A groove lined with greasy side chains and interrupted by charges poses a double problem: a binder has to cover the nonpolar surface while leaving the polar groups with partners or with access to water. The site studied here, formed by strands and helices of a DUF3617 family protein from Rhodobacterales, was of this kind.

Target sequence: MIRLLCLLASSALGATHLYAQEHNFEVEPGQWRFEDSFNVPGLRIADSRTTTKCLAEDDDVQKSLSEIIRDMTGGRDNDCNVSNMSQLPGSISLDIACQTSEAGFQLQSSGRMRYEYGRTSYSGAMSGSLVLQGQEFPYEGQAFAERIGDC

Starting minibinder, 65 residues in three helices: QPSSRALKLFKHFFKYFRIQIILILYPFNGDPEEIEKALKKLAEDEDDEEWVEEQIKKYKKRRKK

A model of the two together, with the target as the first chain:
Amino acid sequence: MIRLLCLLASSALGATHLYAQEHNFEVEPGQWRFEDSFNVPGLRIADSRTTTKCLAEDDDVQKSLSEIIRDMTGGRDNDCNVSNMSQLPGSISLDIACQTSEAGFQLQSSGRMRYEYGRTSYSGAMSGSLVLQGQEFPYEGQAFAERIGDC
Amino acid sequence: QPSSRALKLFKHFFKYFRIQIILILYPFNGDPEEIEKALKKLAEDEDDEEWVEEQIKKYKKRRKK
Repeated sequence: MIRLLCLLASSALGATHLYAQEHNFEVEPGQWRFEDSFNVPGLRIADSRTTTKCLAEDDDVQKSLSEIIRDMTGGRDNDCNVSNMSQLPGSISLDIACQTSEAGFQLQSSGRMRYEYGRTSYSGAMSGSLVLQGQEFPYEGQAFAERIGDC
Repeated sequence: QPSSRALKLFKHFFKYFRIQIILILYPFNGDPEEIEKALKKLAEDEDDEEWVEEQIKKYKKRRKK
């Protein structure tokens, strides 16, 4: 029994090492198809979007992850706090909590986001809760993208 | 460490959810002008603008129910 387990463990470790050593996370330019979905069951909200966009080769904009998030959540009426941010090869994860007073109404949101990417695809998920007028509503969403060719 | 292209894909991902969360304000008596102003800042191209206009119409119908 124990001798068989040792032999199987050796074989499994070898295969795992090969897979880990061959990842290239440089995203390829080209035509990408995006599929996004968002669901808040307690509000009977379900949405999805499919779009196609060209991802250019010569994008030289140097922005950090924090700067991108700030650009999309910045302003006096859109305050967000990011925490537990992790950036690993092919992976980004973070927690985000936002408060908005836009339109004279306050919405608080909190969530956890995980985003994984490779040369020709990505997948991401977000889940959390919304607080509206003192009521909490869970939400979730998924996002997928794949390179489908040249522009 | 992520490349500019990886961050652009992340931006697309983040933008979708950001827009969806803001759209929730319509059914709860949010000010339409402020909601539309916030959404316009997030729309990056004509495809985004067209989609946002469709979403606004959809969520406005829920406001009176």

The binder's first helix lay in the groove, and its third ran beside target residues L43 to K53. All structures and binding effects were computed rather than measured. Replacements always refer to the binder, and each mutant was built on the best design so far.

## Mutant 1

The binder with A6G, D31F and D48Y was a far weaker predicted hit than the starting design. In helix 1, G6 lost alanine's packing on target Y117 and its backbone hydrogen bond to target Y115. In helix 3, Y48 gave up salt bridges to target R49 and K53. Either loss could have mattered; loop position 31 had no lasting contact before or after.

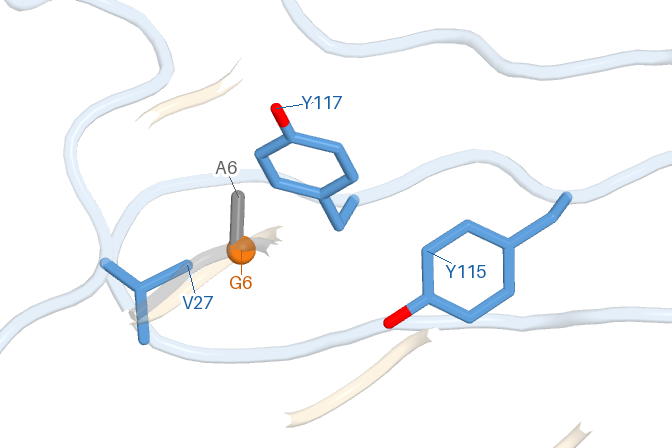
A6G is shown beside target V27, Y115 and Y117, with the old side chain gray, the new orange and target residues blue. In every panel, a dashed line is a polar contact in that particular model; a bond that most other predictions lack is treated as absent in the text.

## Mutant 2

Together, Y16F, Q1N and F28L kept predicted affinity about unchanged. F16, in helix 1, lost tyrosine's hydrogen bonds to target D47 but still lay against target D36, S37, F38 and R49, suggesting that the hydroxyl was dispensable. Loop residue L28 kept target F105 and L132, and position 1 had hardly touched the target. The starting design was retained.

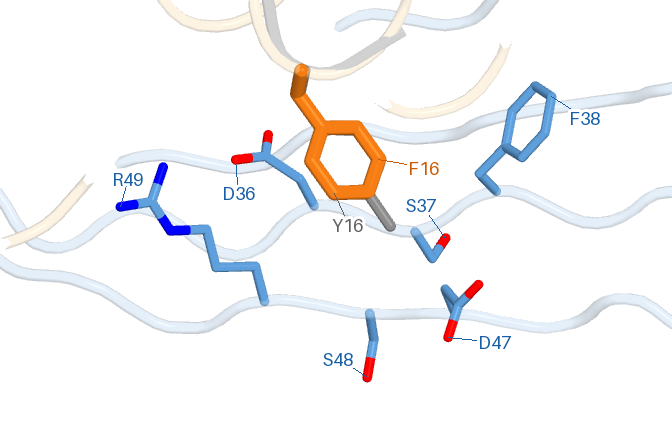
Y16F is shown with target D36, F38, D47 and R49.

## Mutant 3

Introducing F10V, Y16E and D47Y greatly weakened predicted binding, and the binder could not be placed reliably. F10, in helix 1, had nestled among target L65, I69, I92, M113 and Y115. Removing two aromatic rings and putting a carboxylate near target D36 and D47 were plausible causes.

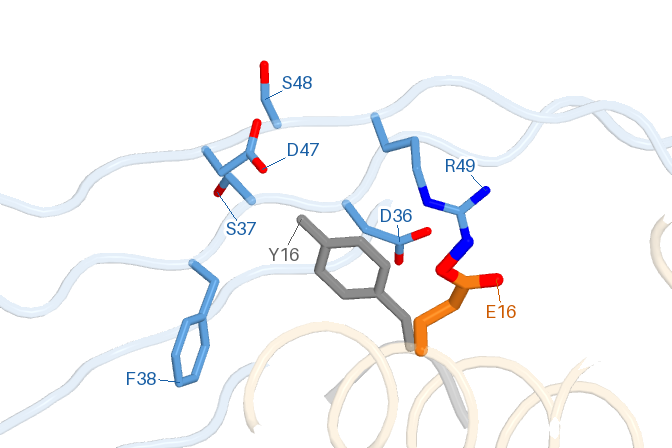
Y16E is shown with target D36, F38, D47 and R49.

## Mutant 4

When A6E, F17P and F28A were modeled, the complex was severely destabilized, leaving no trustworthy arrangement. F17 had rested on target F38 and M126 from the middle of helix 1, where proline, lacking an amide hydrogen, would probably disturb the backbone. The other replacements also altered nonpolar contact positions.

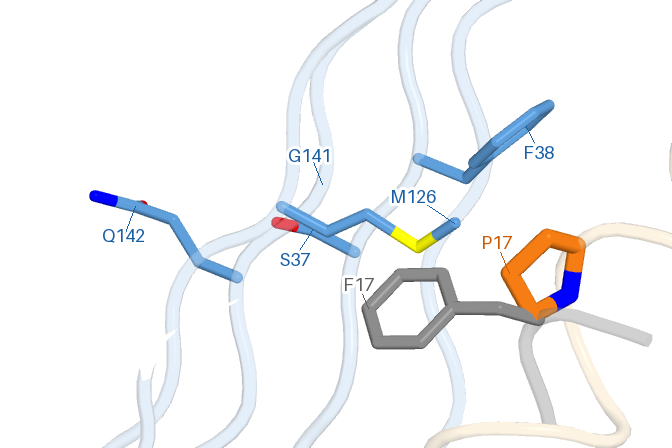
F17P is shown with target F38, M126, G141 and Q142.

## Mutant 5

If L9F, F14R and D31N were made, binding would be expected to suffer badly. The binder shifted in the groove. Within helix 1, the bulkier F9 stayed on target V27, W32, F34 and L55 but left Y115 and Y122. R14 abandoned most of a hydrophobic patch, including target I69 and M113, for backbone hydrogen bonds around target M72, perhaps to avoid burying its charge.

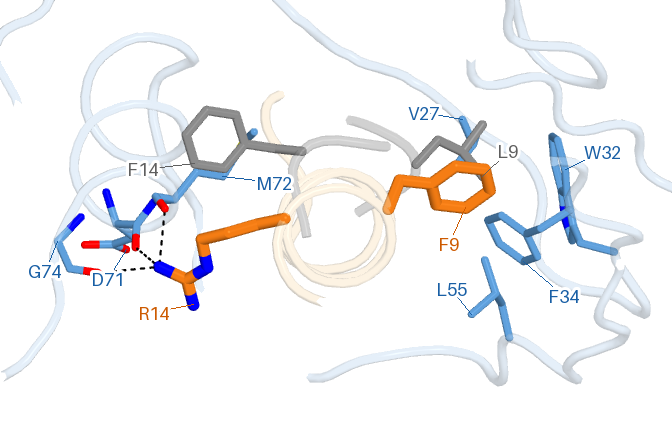
L9F and F14R are shown with target W32, F34, L55 and M72.

## Mutant 6

With R18K, L25A and W51Y, the binder was predicted to be comparable to the starting design. Position 18 only grazed the target with either side chain. A25, late in helix 1, lost target L107 but kept F105, while Y51 in helix 3 added a hydrogen bond to target D47. None was carried forward.

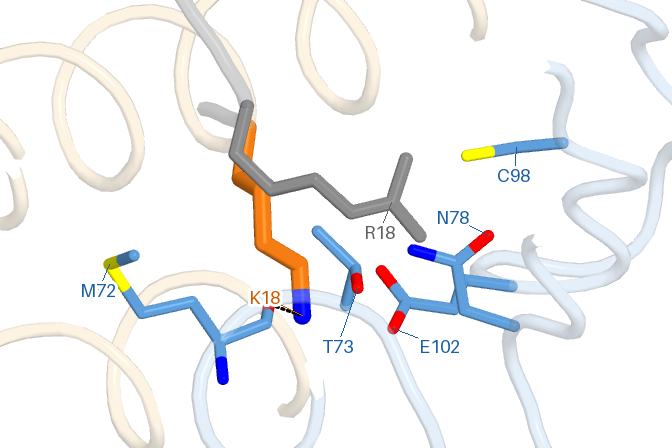
R18K is shown with target M72, T73 and E102.

## Mutant 7

The replacements S4Y, L9V and W51D sharply lowered computed affinity. The shorter V9 reached only target F34 and Y122, apparently underfilling its pocket, and Y4 lost serine's hydrogen bond to the backbone of target V61. A new salt bridge from D51 to target R49 did not compensate.

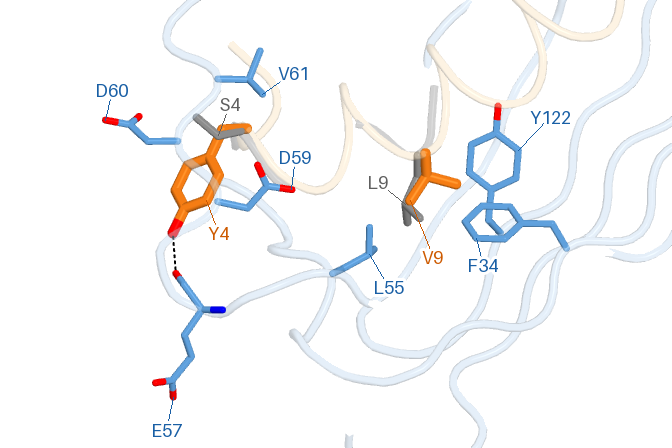
L9V and S4Y are shown with target F34, D59, V61 and Y122.

## Mutant 8

Placing L9M, D31I and D47N in the binder weakened modeled binding greatly. The contacts explained little: M9 kept all of leucine's partners except target Y115, N47 preserved a backbone hydrogen bond to target R49, and I31 merely brushed target F105.

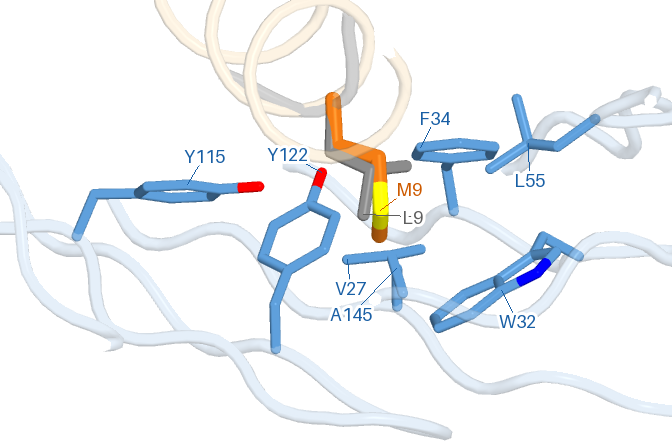
L9M is shown with target V27, W32, F34, L55 and Y115.

## Mutant 9

When F14L, E34R and K58Y were modeled, the complex was about as stable as before. L14 still covered target I69, M72 and M113, so a smaller hydrophobe seemed sufficient. R34 in helix 2 met target E102 and A103, while Y58 in helix 3 lost a salt bridge to target D47. The starting design stayed.

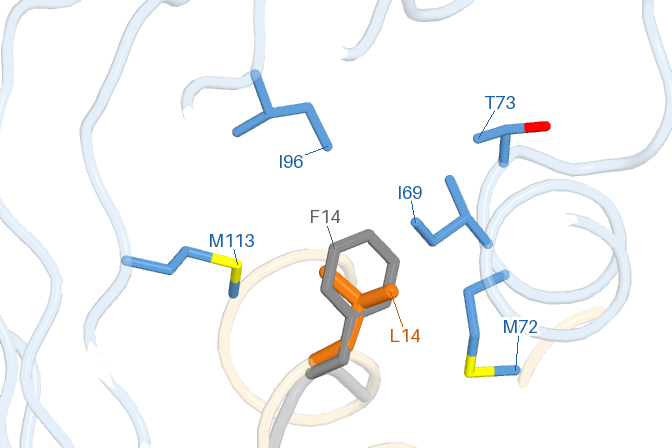
F14L is shown with target I69, M72, I96 and M113.

## Mutant 10

With P2M, F14V and R62W, binding would be expected to change little, and they were not kept. V14 touched only target M72, and W62 stayed on target I45 but lost hydrogen bonds to the backbone of target L43 and R44. New packing of M2, near the N-terminus, on target L65 and Y117 may have offset these losses.

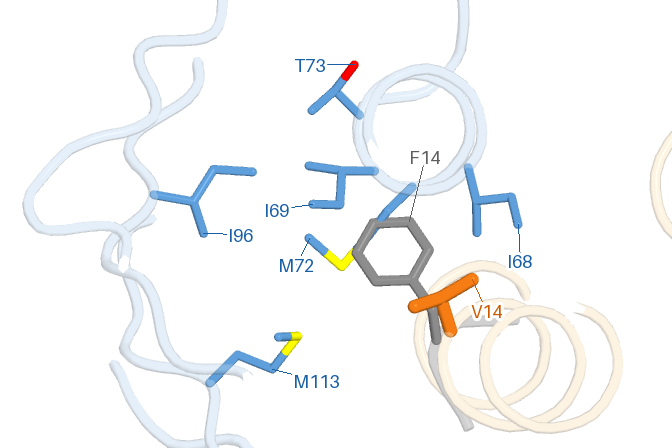
F14V is shown with target I69, M72 and M113.

## Mutant 11

The binder carrying F10Y, F13W and R18E roughly matched the starting design in predicted binding and did not displace it. Y10 kept only target L65 and Y115, whereas W13 added target M126 to its contacts on the strands and E18 settled against target T73. Other aromatic rings thus appeared acceptable at positions 10 and 13.

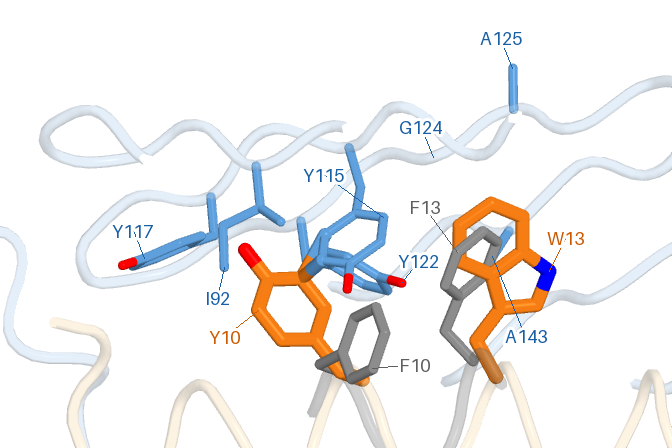
F13W and F10Y are shown with target I92, Y115, G124 and A143.

## Mutant 12

Together, F13N, F14L and W51Y raised predicted affinity. N13 traded broad nonpolar packing for hydrogen bonds to target D36 and Y115, polar groups well suited to an amide. L14 kept most of the old hydrophobic patch, and Y51 hydrogen-bonded to target D47. F14L and W51Y had each appeared in neutral mutants, hinting at N13 or the combination, but no replacement was isolated. All three were carried forward in the new best design so far.

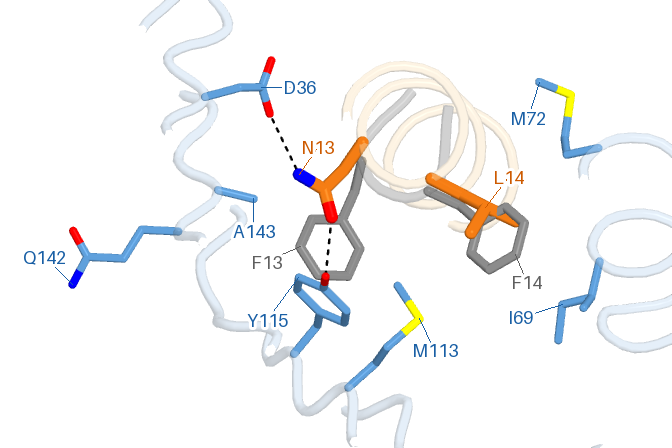
F13N and F14L are shown with target D36, I69, M72 and Y115.

## Mutant 13

Adding F17M, Q20E and I24V, all in helix 1, strengthened predicted binding further. The flexible M17 kept target F38 and M126 and reached Y139, while V24 moved from target L43 and I45 to L130 and L132. E20 lost a hydrogen bond to target D47 and set a like charge beside it, a cost that the repacking may have outweighed. This mutant became the best design so far.

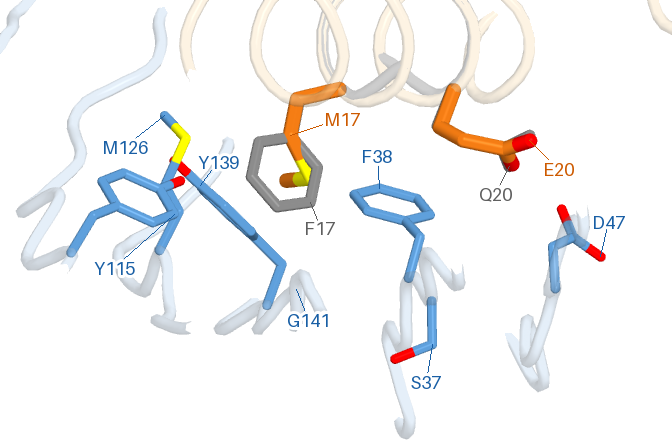
F17M and Q20E are shown with target F38, D47, M126 and Y139.

## Mutant 14

When R5P, L14K and Y16I were modeled, the complex was strongly destabilized, and no dependable placement emerged. R5 had lain on target V27, P29 and L55. Each replacement carried a plausible penalty: proline early in helix 1, a charge facing target I69 and M113, and loss of the ring against target F38.

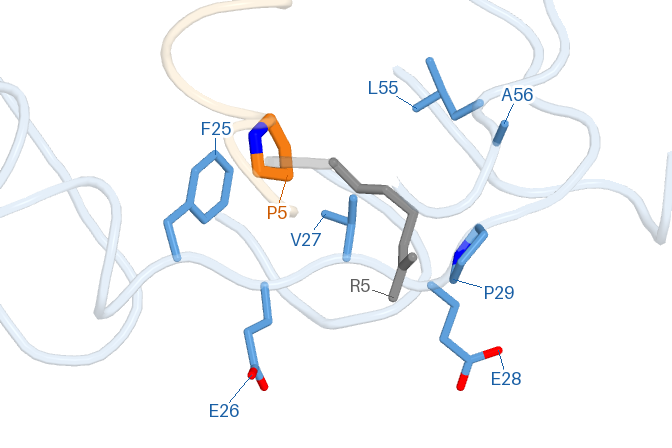
R5P is shown with target E26, V27, P29 and L55.

## Mutant 15

If L7R, N13F and Y16F were made, predicted binding would stay about level, so the best design so far was retained. R7 still packed on target L65 and I68 and added hydrogen bonds to the backbone of target V61 and K63. F13 exchanged hydrogen bonds for wider packing, and F16 kept its ring contacts. Asparagine at 13 therefore did not seem essential.

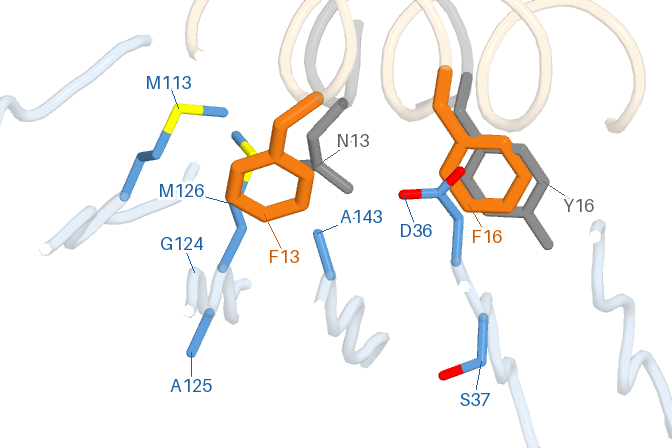
N13F and Y16F are shown with target D36, S37, M113 and A143.

## Mutant 16

The binder with Y16F, R18K and F28L was a predicted hit comparable to the best design so far, and was set aside. F16 again preserved the ring's packing, K18 lost a salt bridge to target E102 but bonded to the backbone of target M72, and L28 still covered target L43, L132 and F137.

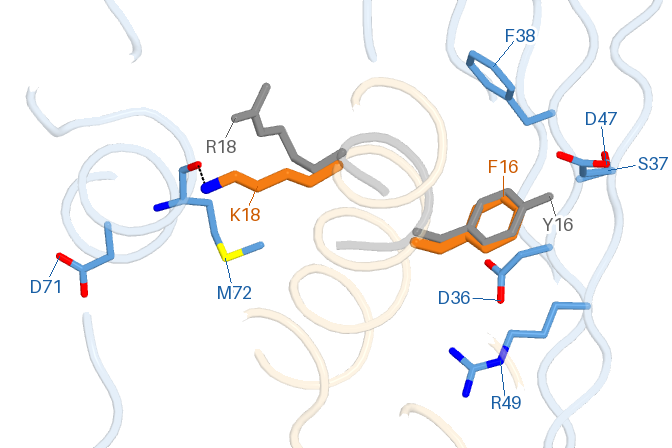
Y16F and R18K are shown with target F38, D47, R49 and M72.

## Mutant 17

The replacements L9Q, L42M and D45E lowered computed affinity steeply and left the binder's position uncertain. L42, in helix 2, had scarcely met target M72, and E45 conserved the charge that had paired with target K53. Putting a polar amide in the greasy pocket around target W32 and F34 was the likeliest cause, though unproven.

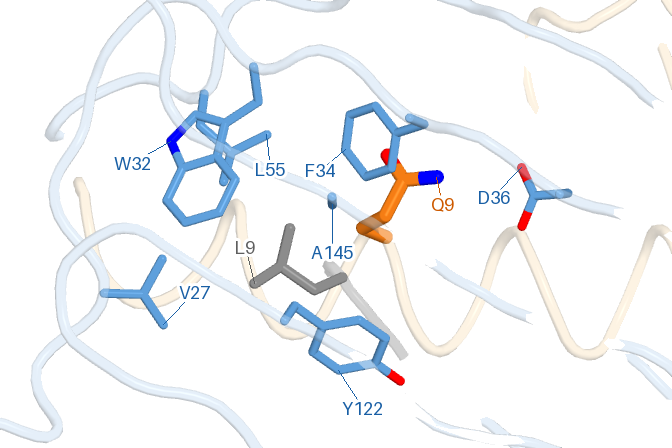
L9Q, laid onto the earlier design's pose, is shown with target V27, W32, F34 and L55.

## Mutant 18

Introducing K15N, D31M and R62H weakened predicted binding. N15 still touched target M72, M31 had no stable partner, and H62 lost hydrogen bonds to the backbone of target L43 and R44. Mutant 10 had lost those bonds without evident harm but kept contact with target I45. Here binder Y59 also left I45, so the end of helix 3 may have loosened.

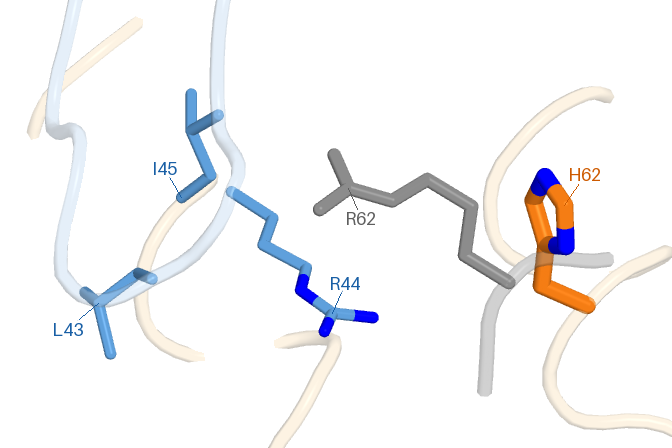
R62H is shown with target L43, R44 and I45.

## What the target wanted

The best design overall was mutant 13, which carried F13N, F14L, F17M, Q20E, I24V and W51Y. Its interface was modeled with confidence, and it was predicted to bind better than the start.

Final sequence: QPSSRALKLFKHNLKYMRIEIILVLYPFNGDPEEIEKALKKLAEDEDDEEYVEEQIKKYKKRRKK

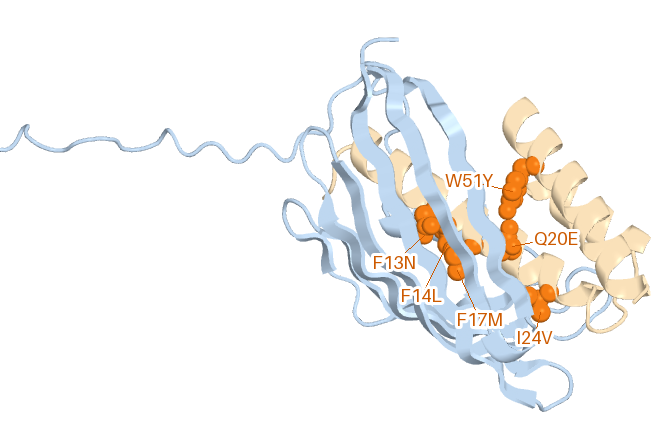
The final complex is shown with the target pale blue, the binder pale orange and side chains that differ from the start as orange spheres.

The predictions favored an interface carried by helix 1, although replacements always came in groups, so each preference was an inference. They favored leucine at binder position 9, against target W32, F34 and L55; every mutant that altered it fared far worse. They also favored aromatic rings at 10 and 16, a nonpolar side chain at 14, and alanine at 6. Position 13 accepted either a hydrogen-bonding amide or an aromatic ring. Hydrophobes at 17, 21, 24 and 28 covered the surface around target F38 and L132, while binder acids at 45, 47 and 48 paired with target R49 and K53.

The predictions argued against proline in helix 1, positive charge at 14, loss of the ring at 16, and removal of the binder's acids at 47 and 48. Keeping binder D31 also looked prudent: it hardly met the target, yet every mutant that replaced it was predicted to bind more weakly.